# Editing a minibinder against a bacterial YCII-related domain-containing protein

Target sequence: MYIVELTYLKPLADIETHLEVHRRYLDEEYASGLFLASGPKVPREGGVILASGGVSRQDLESALSRDPFRRHGLAEYRVTESTPVKTHPAVRDILS

Starting minibinder (85 residues): SSNLSEEEKEKLKKKLAKALRKQMEIFKDNPDEYERLKFLLERAEKGEDLENVRGSVILNLKRVAKKYPEHKEELEKFIKVLESN

In silico complex, binder last:
């Protein structure tokens, strides 16, 4: 699996201006099965995306380059890859 | 991207629709995969942001080719088609 951490580079007002187009991008990557979960950080200094390990890191980076937040320089992206060795039964199939 | 001619957009739309409809036939008995494909087909047919939709469809193909190895060879054929111009 991949953990994608977004850190905002611009004020929240600029983030919110692009939020609708960002959400449409997210909907496409949920439909592709790449994104499993996402949400704002607490405090709202960025966001986190949980992505499927069924895709190469190169393909994930390519998909992230299409995010309007990245294209407009609104967020910095940090990708951490982890192979789950213990999983709760309810999420095992999602994370495989 | 927004730089495609109208002819290029129509050609890409047809490629995407053909690939997605074939995948929907393969996964007709898998509701989660079928609904993902249906969403992507609706996006492709709408004709907006077709390069982004192309990227998402290729990503889905790579994911399902790995997850469902019994379909890998057939699914990889579509990847080659969608990666070519």
């Amino acid at each position: 699996m991949y953990i994608v951490e977004l850190t905002y580079l611009k004020p929240l007002a600029d983030i919110e201006t692009h939020l609708e187009v960002h959400r449409r991008y997210l909907d496409e990557e949920y439909a592709s099965g790449l994104f499993l979960a996402s949400g704002p950080k607490v405090p709202r200094e960025g966001g986190v995306i949980l992505a499927s390990g069924g895709v190469s890191r190169q393909d994930l980076e390519s998909a992230l380059s299409r995010d309007p937040f990245r294209r407009h320089g609104l967020a910095e992206y940090r990708v951490t890859e982890s192979t789950p060795v213990k999983t709760h039964p309810a999420v095992r199939d999602i994370l495989s | 991207s927004s730089n495609l001619s109208e002819e290029e957009k129509e050609k890409l739309k047809k490629k995407l629709a053909k690939a997605l409809r074939k995948q929907m036939e393969i996964f007709k008995d898998n509701p989660d995969e079928y609904e993902r494909l249906k969403f992507l087909l609706e996006r492709a047919e709408k004709g907006e942001d077709l390069e982004n939709v192309r990227g998402s469809v290729i990503l889905n193909l790579k994911r399902v080719a790995k997850k469902y190895p019994e379909h890998k060879e057939e699914l990889e054929k579509f990847i080659k088609v969608l990666e070519s111009n």

All structures and binding effects described here came from computation rather than measurement.

## Step 1: R36V and V53M

Binder Arg36 (helix 2) rested on target Ala31, while Val53 (helix 3) grazed target Glu28. The predicted effect of R36V with V53M was weaker binding than in the starting design. The variant could not be placed reliably on the target, and neither edit could be singled out.

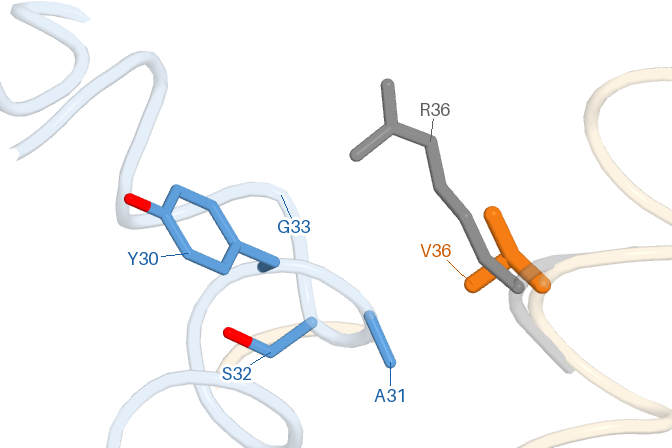
R36V near target Tyr30 to Gly33, with the old side chain gray, the new one orange and target residues blue. The close-ups each come from a single predicted structure, whose polar contacts are dashed; a bond that most other predictions lack is treated as absent in the text.

## Step 2: R43H and K62E

Binder Arg43 (helix 2) and Lys62 (helix 3) formed salt bridges with target Glu28 and Asp59, respectively. According to the structural model, R43H with K62E decreased binding. No dependable pose emerged; repulsion between the new glutamate and Asp59 may have contributed.

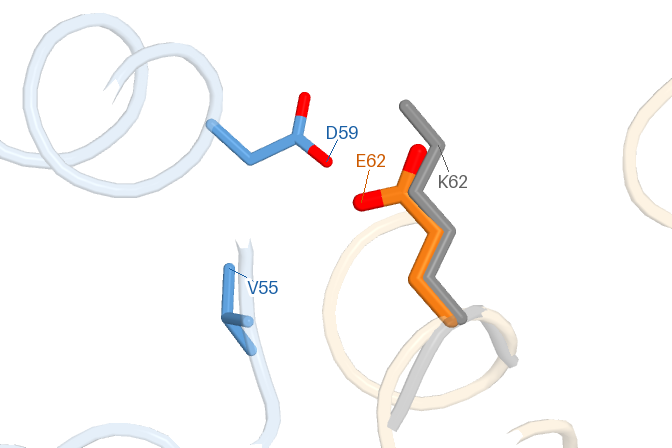
K62E, overlaid on the earlier pose, with target Val55 and Asp59.

## Step 3: K66R

Binder Lys66 (helix 3) lay against Gly54 in a target loop. For the K66R variant, binding was predicted to persist unchanged. Arginine added a hydrogen bond to the Gly54 backbone, apparently to little benefit, and was not kept.

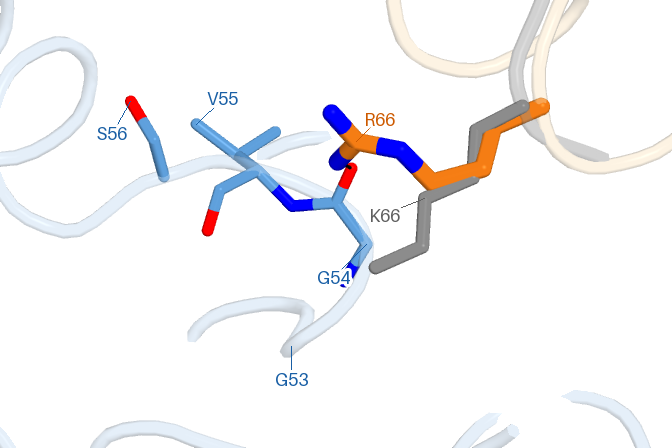
K66R beside target Gly53 to Ser56.

## Step 4: N60H and K62P

In binder helix 3, Asn60 touched target Ser32 and Lys62 paired with target Asp59. With N60H and K62P, the modelled interface was likely worse than that of the best design so far. The binding mode became uncertain. Proline removed the positive charge and may have distorted the helix, although histidine could share the blame.

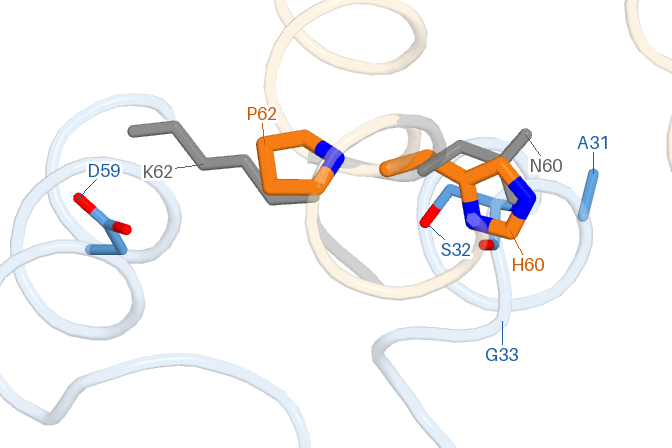
N60H and K62P with target Ala31, Ser32, Gly33 and Asp59.

## Step 5: F39L and K62T

Binder Phe39 (helix 2) covered target Asp27, Glu28 and Ala31, and Lys62 bridged to target Asp59. F39L with K62T was predicted to weaken binding. No reliable complex was obtained, perhaps reflecting the lost salt bridge, the smaller side chain at 39, or both.

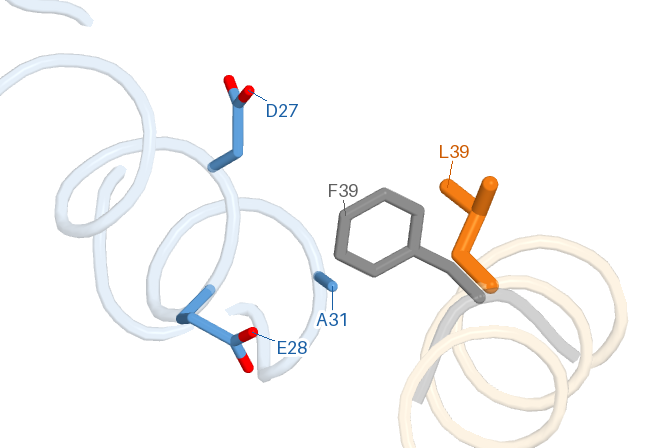
F39L with target Asp27, Glu28 and Ala31.

## Step 6: N52S

Binder Asn52 (helix 3) only brushed target Glu28 and Arg66. In the model, N52S left binding essentially unaffected. Serine hydrogen-bonded to Glu28 while binder Lys66 left target Gly54, possibly an even trade. Asn52 stayed.

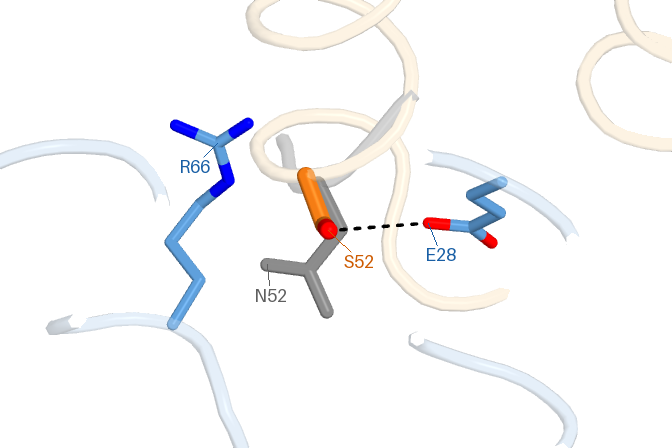
N52S with target Glu28 and Arg66.

## Step 7: R36F and L40D

Binder Arg36 and Leu40, both in helix 2, met target Ala31. For the variant carrying R36F and L40D, predicted binding deteriorated. Its placement was unresolved. Aspartate seemed a poor partner for a methyl group near acidic residues, but its effect was not separated from that of phenylalanine.

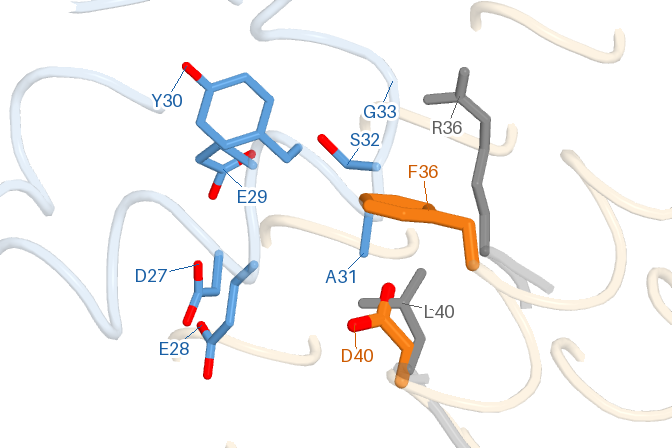
R36F and L40D, overlaid on the earlier pose, with target Asp27 to Gly33.

## Step 8: S56K

Binder Ser56 (helix 3) hydrogen-bonded to target Glu29. The computed S56K interface was likely poorer than that of the best design so far. No trustworthy pose remained, suggesting that lysine was too long for this site despite the acidic residues nearby.

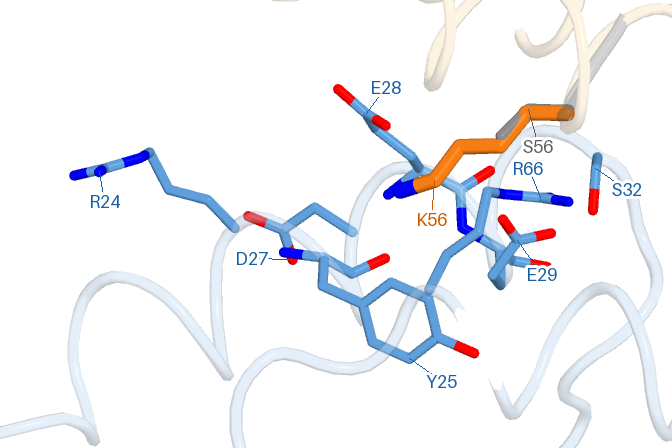
S56K, overlaid on the earlier pose, with target residues including Glu28, Glu29, Ser32 and Arg66.

## Step 9: N52E and K66Q

Binder Asn52 lightly touched target Glu28 and Arg66, and binder Lys66 sat on target Gly54. The expected effect of N52E with K66Q was neither stronger nor weaker binding. Glu52 made no lasting contact, Gln66 still met Gly54, and binder Phe39 lost contact with Glu28. Both edited positions appeared tolerant, and neither edit was retained.

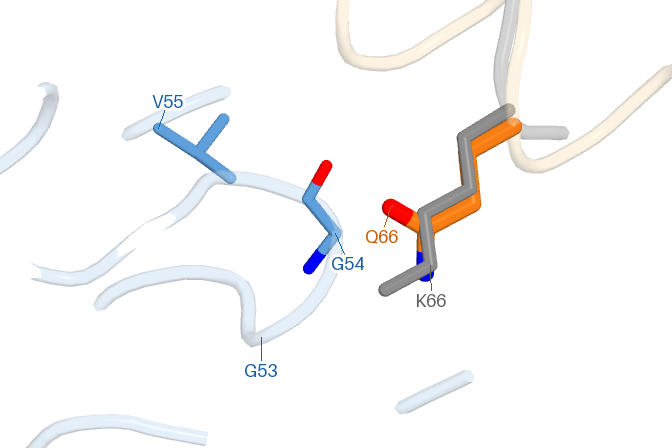
K66Q beside target Gly53, Gly54 and Val55.

## Step 10: F39Y and L59I

Binder Phe39 lay over target Asp27, Glu28 and Ala31, and binder Leu59 (helix 3) contacted target Leu34, Val55 and Asp59. According to the structural model, F39Y with L59I greatly increased binding, and both were carried forward. Tyrosine kept the same partners, while isoleucine exchanged Val55 for target Ser32. Its branched shape may have fitted this partly hydrophobic patch better, but the edits were not tested separately.

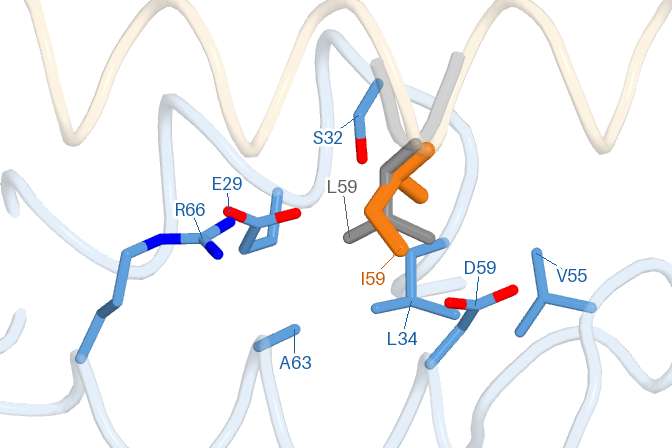
L59I with target residues including Ser32, Leu34, Val55 and Asp59.

## Step 11: R43F and S56A

Binder Arg43 formed a salt bridge with target Glu28, and binder Ser56 a hydrogen bond with target Glu29. With R43F and S56A, predicted binding improved, giving a new best design so far. Phe43 took over target Asp27, Glu28 and Ala31 from binder Tyr39, and Ala56 settled against Glu28. Binder Leu40 reached target Ser32, while binder Glu48 and Asp49 gained salt bridges to target Arg24. Closer packing and the new charge pairs plausibly outweighed the lost polar bonds, though neither edit could be credited alone.

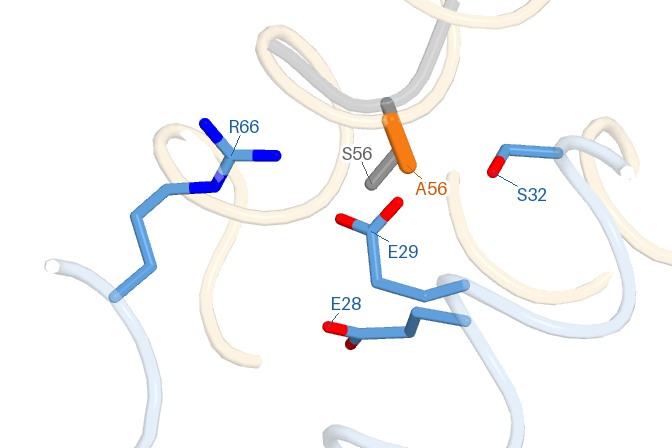
S56A with target Glu28, Glu29, Ser32 and Arg66.

## Step 12: V53L

Binder Val53 made marginal contact with target Glu28. The modelled V53L interface was likely worse than that of the best design so far. Leucine came no closer, while binder Leu40 and Phe43 lost contact with target Ser32 and Ala31, respectively. The extra bulk may have displaced helix 2, a cost apparently not offset by binder Asp49 moving away from the like-charged Glu28.

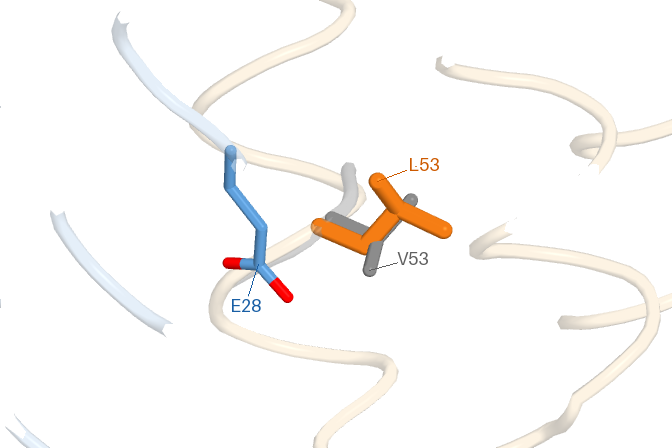
V53L beside target Glu28.

## Step 13: R36H

Binder Arg36 leaned on target Ala31. The predicted effect of R36H was stronger binding, and the edit was adopted. Histidine kept that contact and hydrogen-bonded to the backbone of target Tyr30 and Ala31. Its compact polar ring presumably suited the exposed backbone at this helix end better than flexible arginine did.

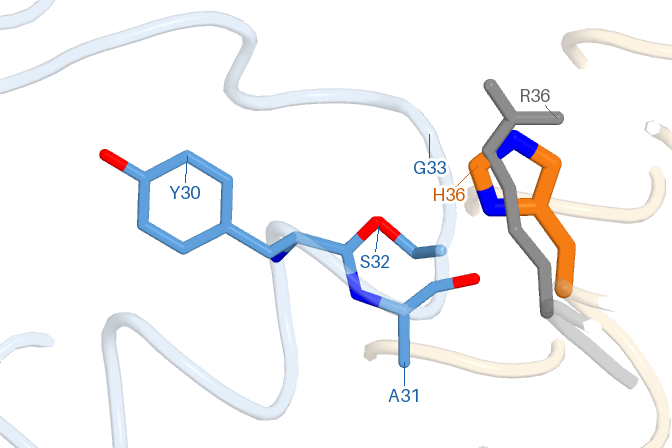
R36H with target Tyr30 to Gly33.

## Step 14: H36R and I59A

Binder His36 bonded to the backbone of target Tyr30 and Ala31, and binder Ile59 contacted target Ser32, Leu34, Asp59 and Ala63. In the model, H36R with I59A sharply decreased binding. Arg36 kept only the Tyr30 bond and shifted onto target Gly33, Ala59 scarcely reached the target, and binder Asn52 lost a backbone hydrogen bond to target Arg66. Because H36R merely undid the previous gain, the size of the drop suggested that lost bulk at 59 also mattered.

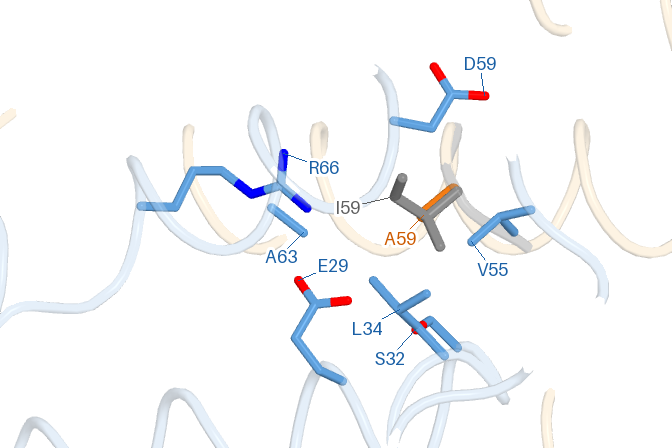
I59A with target residues including Ser32, Leu34, Asp59 and Ala63.

## Step 15: Y39A

Binder Tyr39 by now only skimmed target Ala31. For the Y39A variant, computed binding stayed about the same. Alanine rested against Ala31, and the ring seemed dispensable with binder Phe43 covering its former partners. Tyr39 was nevertheless retained.

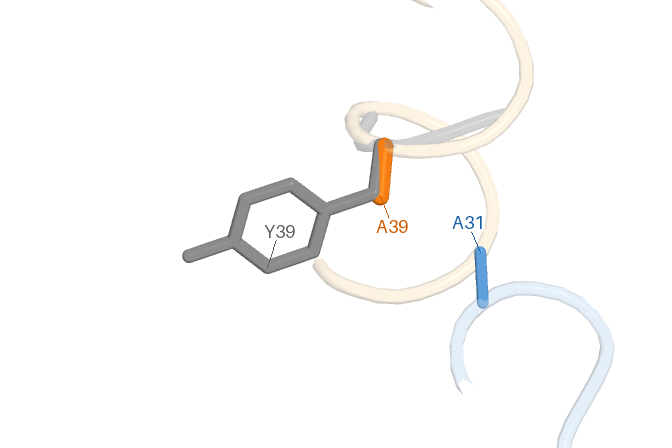
Y39A beside target Ala31.

## Step 16: L37A and F78L

Binder Leu37 (helix 2) and Phe78 (helix 4) had no persistent target contact. With L37A and F78L, the modelled interface was likely on a par with that of the best design so far. Both positions stayed off the target. Hydrogen bonds from binder His36 to target Tyr30 and binder Asn52 to target Arg66 disappeared, and the contacts did not explain why this cost so little. Neither edit was kept.

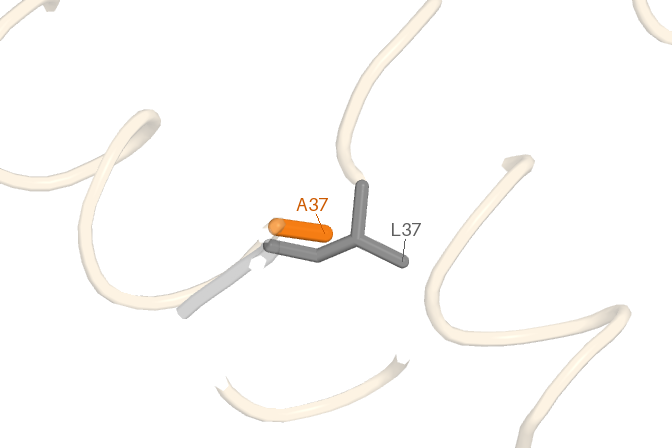
L37A, with no target residue close enough to be drawn.

## Step 17: K66R

Binder Lys66 still lay on target Gly54. In this newer background, K66R was predicted to leave binding about as strong. Arginine touched target Gly54 and Val55 and hydrogen-bonded to both backbones. Such bonds at the interface rim may merely have replaced bonds to water, and Lys66 stayed.

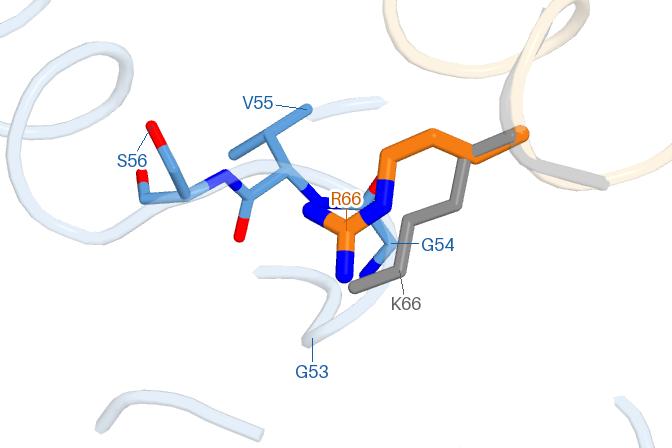
K66R beside target Gly53 to Ser56.

## Step 18: L40I and K62F

Binder Leu40 contacted target Ala31 and Ser32, and binder Lys62 retained its salt bridge to target Asp59. According to the structural model, L40I with K62F greatly reduced binding. The variant had no reliable position on the target. Loss of the charge pair was a plausible cause, as was altered packing at 40.

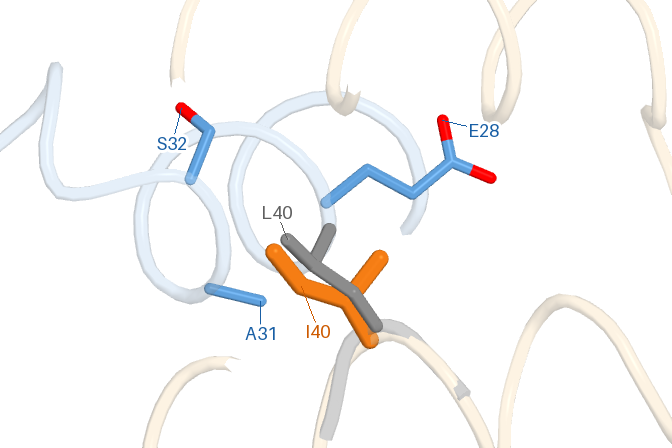
L40I, overlaid on the earlier pose, with target Glu28, Ala31 and Ser32.

## The resulting design

The best design overall, from step 13, carried R36H, F39Y, R43F, S56A and L59I. Its interface was confidently modelled, and it was predicted to bind far better than the starting design.

Final sequence: SSNLSEEEKEKLKKKLAKALRKQMEIFKDNPDEYEHLKYLLEFAEKGEDLENVRGAVIINLKRVAKKYPEHKEELEKFIKVLESN

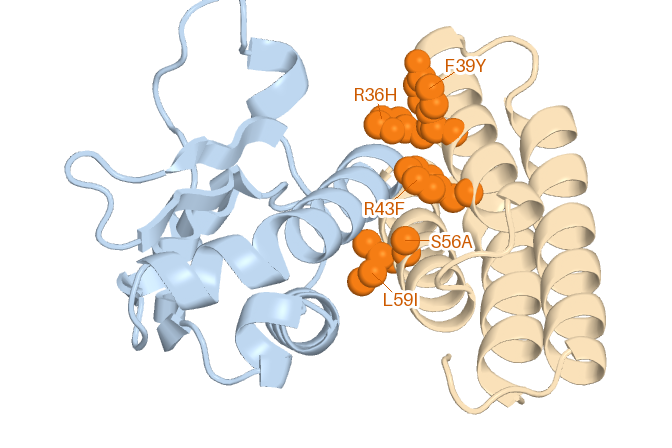
The whole final complex, with the target pale blue, the binder pale orange and side chains differing from the start as orange spheres.

## What the predictions favored

The predictions favored close packing along target Asp27 to Ser32, with histidine at binder position 36 for backbone hydrogen bonds, leucine at 40, phenylalanine at 43 and small alanine at 56. They also favored a substantial hydrophobic side chain, isoleucine, at binder 59 against target Leu34 and Ala63. Charge pairs flanked this patch: binder Glu48 with target Arg24, and binder Lys62 with target Asp59. Every variant lacking Lys62 fared worse, although each carried a second edit.

Binder positions 52 and 66 tolerated substitution, as did 39 once Phe43 was present, and extra hydrogen bonds at 52 or 66 brought no predicted gain. The changes to avoid were larger side chains at 53 or 56 and, on the evidence of paired edits, shrinking 59, replacing Leu40 or removing the positive charge at 62.